The target is an MmcQ/YjbR family DNA-binding protein.

Target sequence: MGTVDYESWRSVLLSMPGAFEDFPFGPEWAVFKISRRDNKKAKMFGLMVHRNGVVNLNLKCDPTLAEQLRAANPQITPGYHMSKKHWNTVAPGLDAETMLAMIEDSYDLVVASLPAAERAALGWKGLVERG

Starting binder: MTKFEKLLIDAQGFYATLKKYEKKQRKKNPPSDPKLKKRVKGFAKQKKALRKIIKKLKKHAKNGGTEKQYQKLYDALYDVKVSFFQSSGVADEN

Backbone model:
């Protein structure tokens, strides 16, 4: 992912309601989280990691869909940094429509795990309502 | 600045970050907490690996080295960062 591609996808991740960015090891490791009520630990829905001049985006995914996406897209591999069952690692070159859908799906999976009041406060419309 | 010098700075910064995070975890959690006990064992292994990496990087920062030597240390540092990320709970902090 080039500099422009990095900033574009970073902007999309941060556009999600309640989303914020954290840097546990400086700028090469960007963690994208959803803020919580009552000082509860924020939940991660994305991770961008720079390695050897390449930026990979890690996104949460339903296990069945993850297998399908990997079979169809060489850029998508089992998550390296998290659970391989529930996370994909996305290398540069994936088409924009698929990448946007994966970002939205990752966000939706994490929001679905939140209490109903928190989901409502985020204006969340449900798992299957995105295009 | 050489690539070994840059990697040394990265490794030293990460080591400091790990120590700061461990201190925070010990303040936040009681000593008997099973999550803390498991994390402390991980921190010990990660710090030991980092000290070895930093020692080698100090030598190469002073004396130089090959691209293969650089890449080996880069990968070793990266693996420690992954290990810490997976075991520490840092991904869930606000």
């Amino acid at each position: 992912m080039g500099t422009v591609d990095y900033e574009s996808w970073r902007s999309v991740l941060l556009s999600m309601p309640g989303a914020f960015e954290d840097f546990p090891f400086g700028p090469e490791w960007a963690v994208f989280k959803i803020s919580r009520r009552d000082n509860k630990k924020a939940k991660m829905f994305g991770l961008m990691v720079h390695r050897n001049g390449v930026v990979n985006l890690n996104l949460k995914c339903d296990p069945t869909l993850a297998e399908q996406l990997r079979a169809a897209n060489p850029q998508i591999t089992p998550g390296y940094h998290m659970s391989k069952k529930h996370w994909n690692t996305v290398a540069p070159g994936l088409d924009a429509e698929t990448m946007l859908a994966m970002i939205e799906d990752s966000y939706d999976l994490v929001v679905a795990s939140l209490p109903a009041a928190e989901r409502a406060a985020l204006g969340w419309k449900g798992l299957v309502e995105r295009g | 600045m050489t690539k070994f010098e840059k990697l040394l700075i990265d490794a030293q910064g990460f080591y400091a970050t790990l120590k700061k995070y461990e201190k925070k975890q010990r303040k936040k959690n009681p000593p008997s907490d099973p999550k803390l006990k498991k994390r402390v064992k991980g921190f010990a292994k990660q710090k030991k690996a980092l000290r070895k990496i930093i020692k080698k990087l100090k030598k190469h920062a002073k004396n130089g080295g090959t691209e293969k030597q650089y890449q080996k240390l880069y990968d070793a540092l990266y693996d420690v960062k992954v290990s810490f990320f997976q075991s520490s709970g840092v991904a869930d902090e606000n």

All structures and outcomes here are computed predictions, not measurements.

The binder's Y74 touches target R51 and N52, Y78 lies against target W29, V49, R51 and Y80 and hydrogen-bonds to H81, and N94 bonds to the target backbone. How does a variant with Y74S, Y78E and N94Q compare with the start on predicted binding?

Result: Far behind, with no reliable pose. Losing two aromatic rings probably removes important packing, though no single change can be blamed. The start remains the running best.

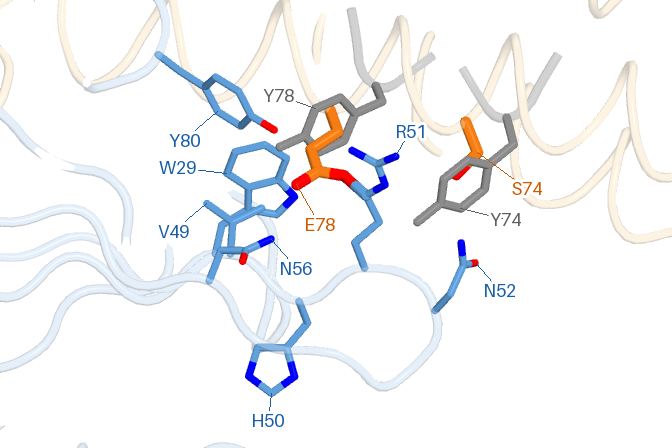
Y78E and Y74S, old side chains gray and new ones orange, with target residues including W29, R51 and N52 in blue. Throughout, dashed lines are the polar contacts of just the one model drawn; the text follows the consensus of the predictions, so the two can differ.

The binder's Q71 and Y74 hydrogen-bond to target N52, while Q86 grazes target Y80 and H81. Is binding predicted to improve with Q71L, Y74H and Q86H?

Result: No, it is far worse, and the binder's placement is uncertain. Leucine cannot replace glutamine's hydrogen bond, which may contribute.

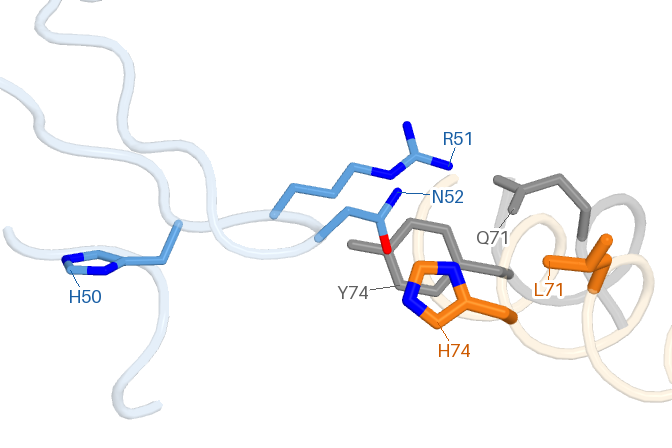
Y74H and Q71L beside target H50, R51 and N52.

The binder's F14 rests on target F25, R39 has no lasting contact, and N94 bonds to the backbone of target K40 and A42. Is predicted binding worse after F14L, R39Q and N94L?

Result: No, about the same, and the changes are not kept. L14 still meets target F25 and L94 finds target M44, perhaps offsetting packing lost elsewhere.

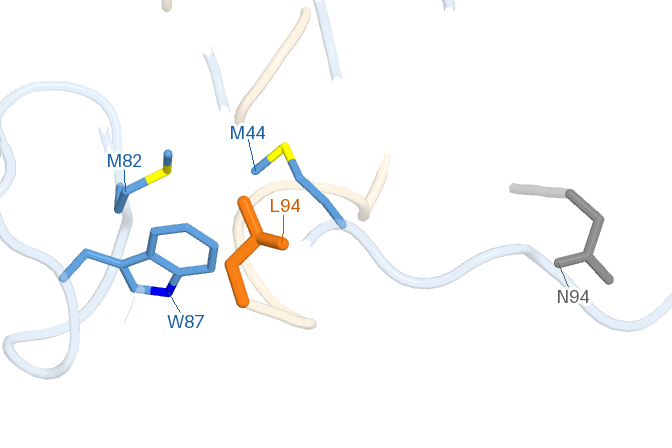
N94L with target M44, M82 and W87.

In the binder's tail, A91 touches target M44 and makes a backbone hydrogen bond to K33. Is A91R predicted to be neutral?

Result: No, it is strongly detrimental, leaving no dependable pose. A long, charged side chain may not fit here.

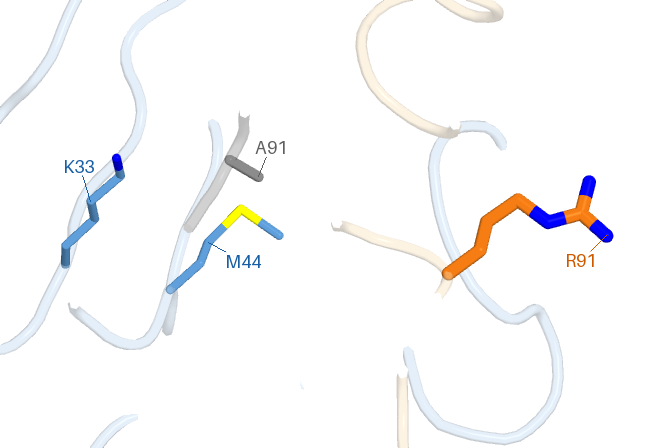
A91R laid onto the earlier pose, with target K33 and M44.

T17, on the binder's first helix, only brushes target P24. Does T17Y send predicted binding up, down or leave it flat?

Result: Up, making this the running best. Y17 lies against target P24 and F25, probably covering nonpolar surface that threonine cannot reach. The binder also gains hydrogen bonds from Y74 to target E28 and from K81 to the backbone of target F25.

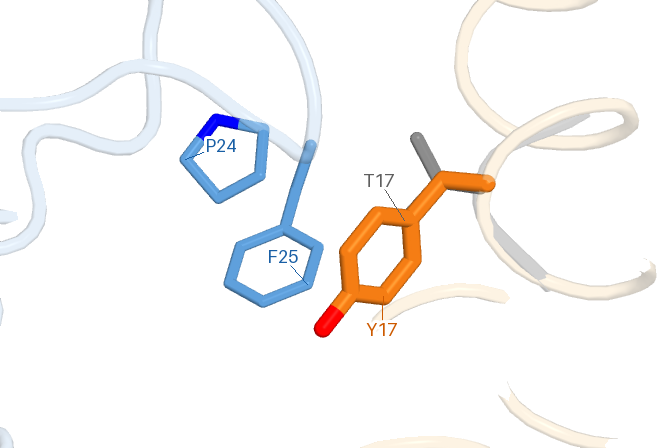
T17Y beside target P24 and F25.

The binder's Q86 now hydrogen-bonds to the backbone of target Y80. How does Q86A stack up against the running best in the prediction?

Result: Behind it. A86 holds no lasting contact, so the missing hydrogen bond is the likely cost.

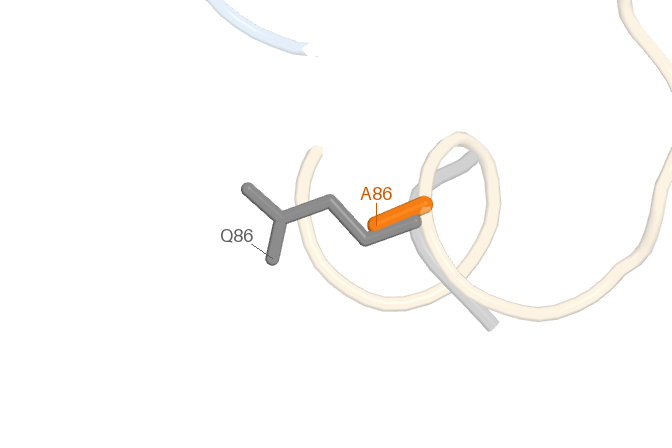
Q86A, with no target residue near enough to draw.

Besides its bond to target F25, the binder's K81 leans on target W29, while N94 now touches target K43. Is binding expected to be better with K81N and N94Q?

Result: No, far worse. N81 touches both rings but lacks the backbone bond, perhaps because it is too short, and Q94 hardly reaches target K43.

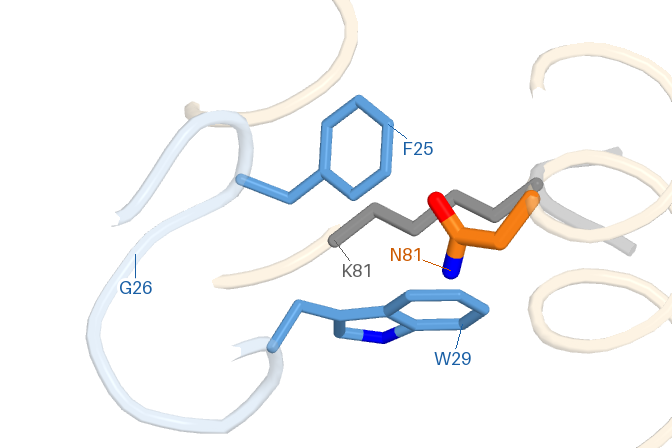
K81N with target F25, G26 and W29.

The binder's Y78 contacts target W29, R51, Y80 and H81, and A91 now sits against target M82 and W87. Is predicted binding worse after Y78Q and A91V?

Result: Yes, worse. Q78 hydrogen-bonds to target W29 and still touches R51, but loses Y80 and H81. V91 keeps alanine's partners, so the missing ring seems the likelier cause.

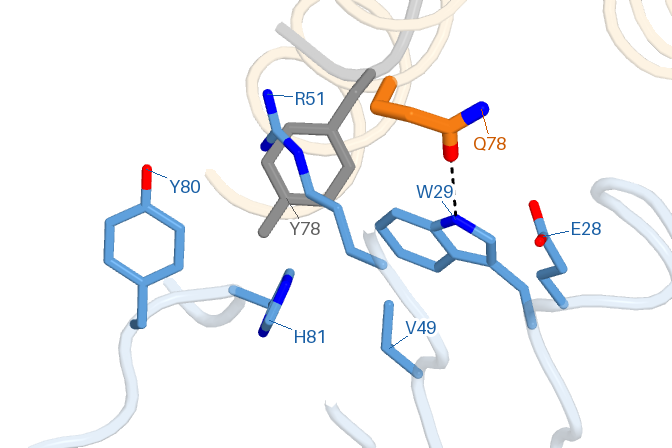
Y78Q among target W29, R51, Y80 and H81.

The binder's K24 has no stable partner, whereas K81 engages target F25 and W29. Are K24W and K81Y together neutral for predicted binding?

Result: No, they are highly detrimental, and no trustworthy pose emerges. Tyrosine may be too bulky for a site that suits lysine's slim chain and bonding tip.

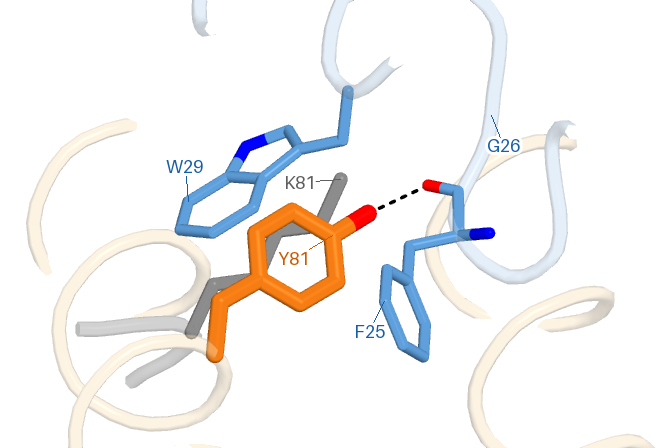
K81Y with target F25, G26 and W29.

The binder's D75 forms a salt bridge with target R51, Y78 lies against target W29, R51 and Y80, and K24 is unengaged. Up, down or flat: what do K24D, D75E and Y78K do to predicted binding?

Result: Sharply down, with no settled pose. Lysine at 78 removes the ring and may repel target R51, although this step does not isolate it.

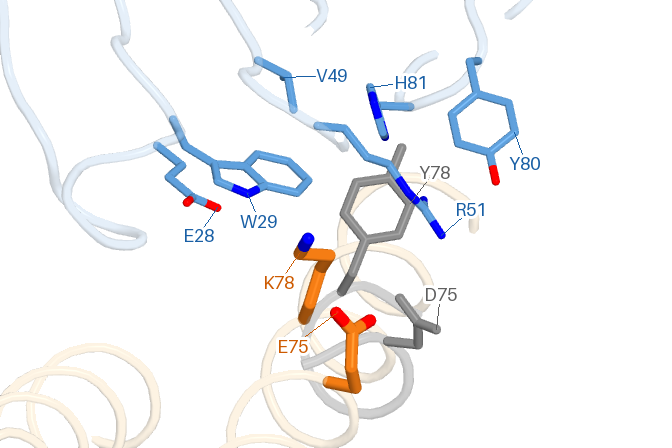
Y78K and D75E near target W29, R51 and H81.

The binder's D10 skims target F25, G26 and P27, and Y74 touches and hydrogen-bonds to target E28. Where do D10L and Y74L place predicted binding relative to the running best?

Result: Behind it. L10 rests on target P27, but L74 has no lasting contact. Losing tyrosine's reach and hydroxyl plausibly outweighs the new packing.

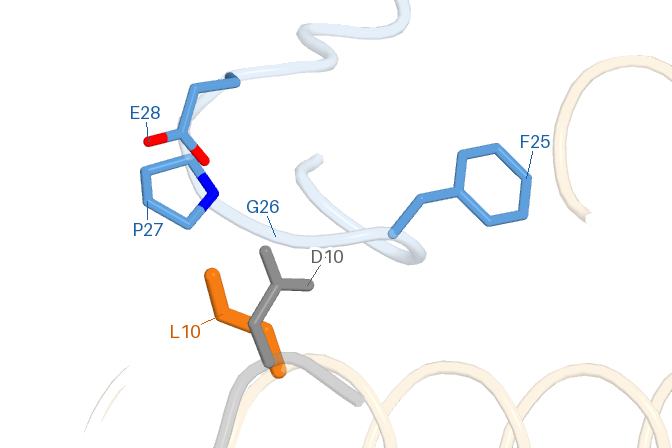
D10L beside target F25, G26, P27 and E28.

The binder's F85 nestles among target F25, W29, L47 and M82, Q86 bonds to target Y80, and R39 has no regular partner. Is binding predicted to improve with R39Q, F85I and Q86A?

Result: Yes, and all three join the running best. I85 meets target F25, W29 and H81, while A86 just grazes H81. Since Q86A alone is unfavorable, the compact isoleucine may be what seats the helix better, but its effect is not isolated.

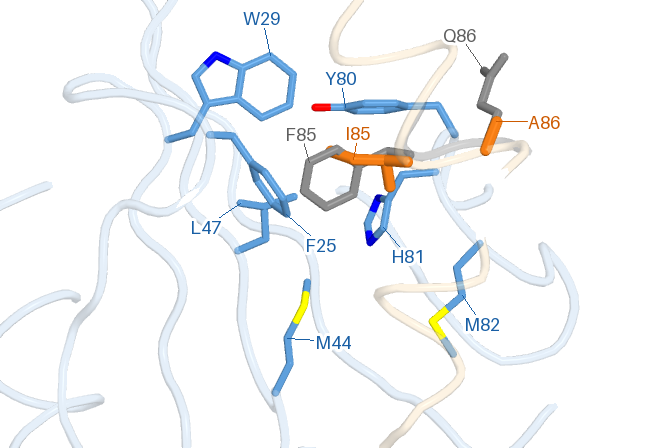
F85I and Q86A with target F25, W29, Y80 and H81.

With the binder's I85 on target F25, W29 and H81, and N94 on target K43, is predicted binding worse after I85L and N94E?

Result: Yes, much worse. L85 reaches target V31 and L47, E94 finds no steady partner, and the pose moves, separating Y17 from target P24 and Y74 from target E28. Side-chain shape at 85 may govern how the helix sits.

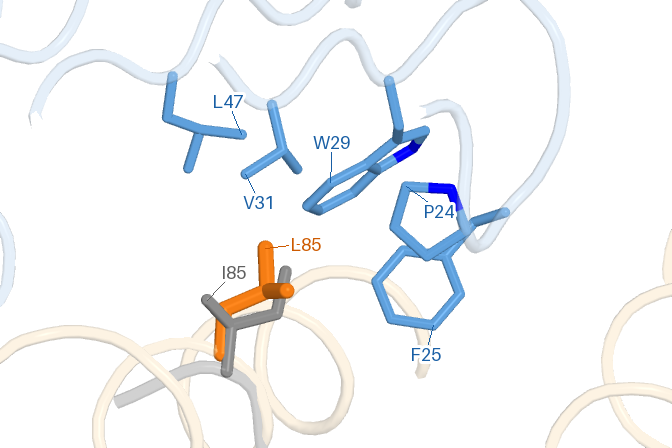
I85L among target F25, W29, V31 and L47.

The binder's D92 makes only glancing contact with target S83. Is D92Y expected to be neutral for binding?

Result: No, it is severely detrimental, and the binder cannot be placed reliably. The faint original contact does not explain so large a loss.

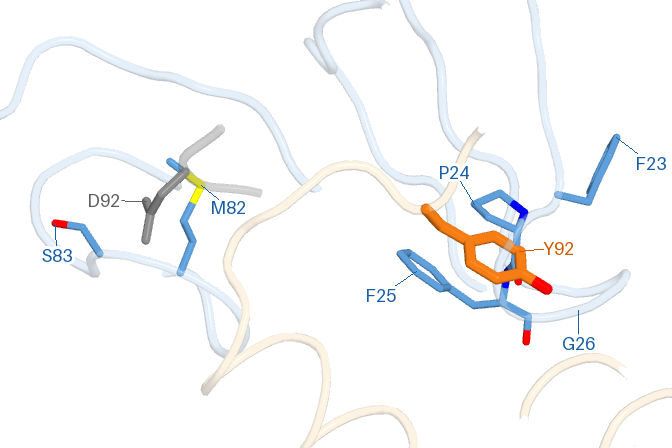
D92Y laid onto the earlier pose, with target F25, M82 and S83.

The binder's E93 lies along target K41 and forms a salt bridge with it. Is predicted binding up, down or flat with E93A?

Result: Far down. A93 loses the contact and the binder shifts, again giving up target P24 and E28. The charge pair probably helps anchor the whole pose.

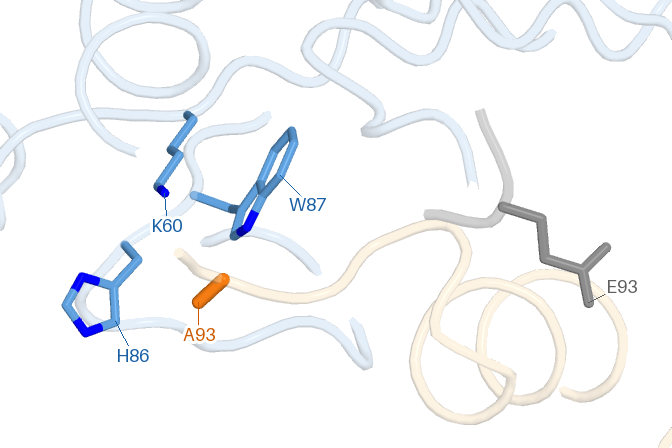
E93A with target K60, H86 and W87.

The binder's K37 makes no lasting contact, and N94 rests against target K43. How does a variant with K37Q and N94D compare with the running best on predicted binding?

Result: Ahead of it, and both changes are kept. D94 forms a salt bridge with target K43 while Q37 stays unengaged. The new charge pair is the likely reason, though neither change is tested alone.

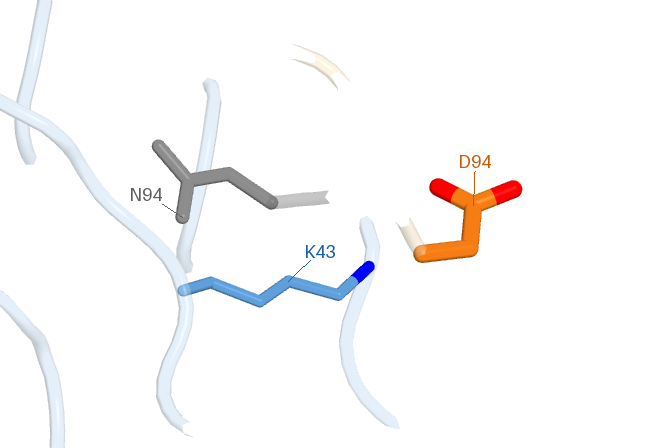
N94D beside target K43.

The binder's Y21 brushes target K41, A86 brushes target H81, and P30 has no stable partner. Do Y21W, P30S and A86M give better predicted binding?

Result: No, far worse. W21 and S30 are unengaged, while M86 reaches target M44, M82 and W87 in an altered pose. That packing may come at the expense of the lost contacts with target P24, E28 and the F25 backbone.

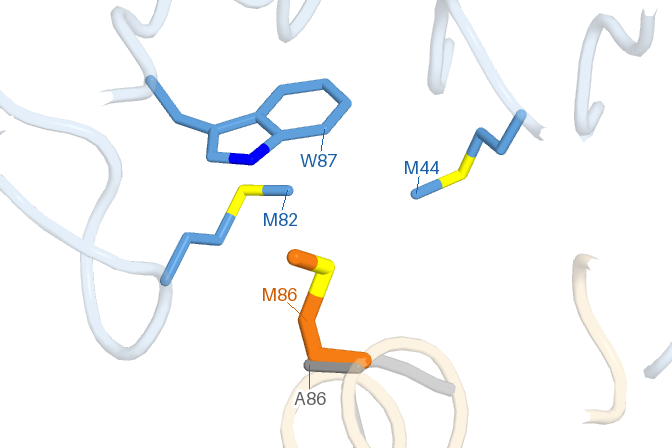
A86M with target M44, M82 and W87.

The binder's V90 lightly touches target F25 and K41. Is predicted binding worse after V90L?

Result: Yes, worse. L90 presses on target F25, but A91 leaves target M44 and E93 loses its salt bridge to target K41. The larger side chain seems to displace the tail.

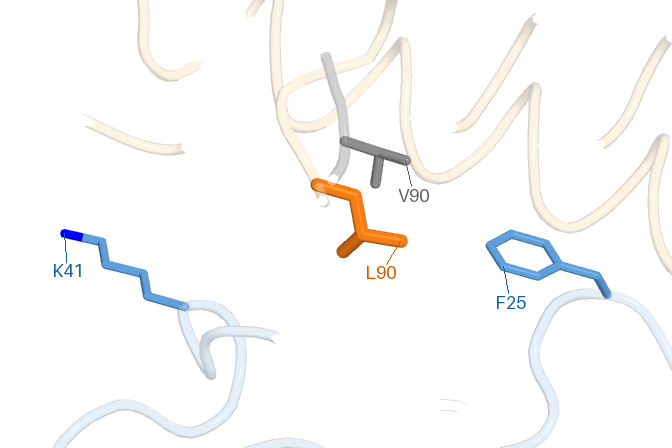
V90L with target F25 and K41.

The best design overall carries T17Y, K37Q, R39Q, F85I, Q86A and N94D. It is predicted to bind far better than the start, with a confidently modelled interface.

Final binder: MTKFEKLLIDAQGFYAYLKKYEKKQRKKNPPSDPKLQKQVKGFAKQKKALRKIIKKLKKHAKNGGTEKQYQKLYDALYDVKVSFIASSGVADED

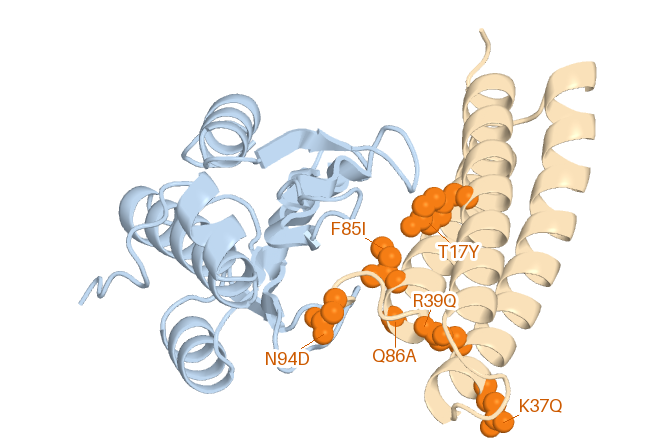
The final complex, with the target pale blue, the binder pale orange and side chains that differ from the start as orange spheres.

What does this target want from a binder? The predictions favor nonpolar cover over target P24, F25 and W29, supplied by the binder's F14, Y17, Y78, F84 and I85. Leucine appears tolerable at 14, while tyrosine at 17 is the one gain shown in isolation. Along the third helix they favor side chains that both pack and hydrogen-bond: Y74 bonding to target E28, Y78 to target H81, and K81 to the backbone of target F25. Acidic residues complete the interface, with D75, E93 and D94 pairing with target R51, K41 and K43 respectively.

The predictions disfavor removing the charge at binder position 93 or putting bulkier residues at 90 to 92, and every step that replaces Y74, Y78 or K81 falls behind, though always alongside other changes. Extra packing is no guarantee of a predicted gain when it shifts the pose or breaks an existing polar contact.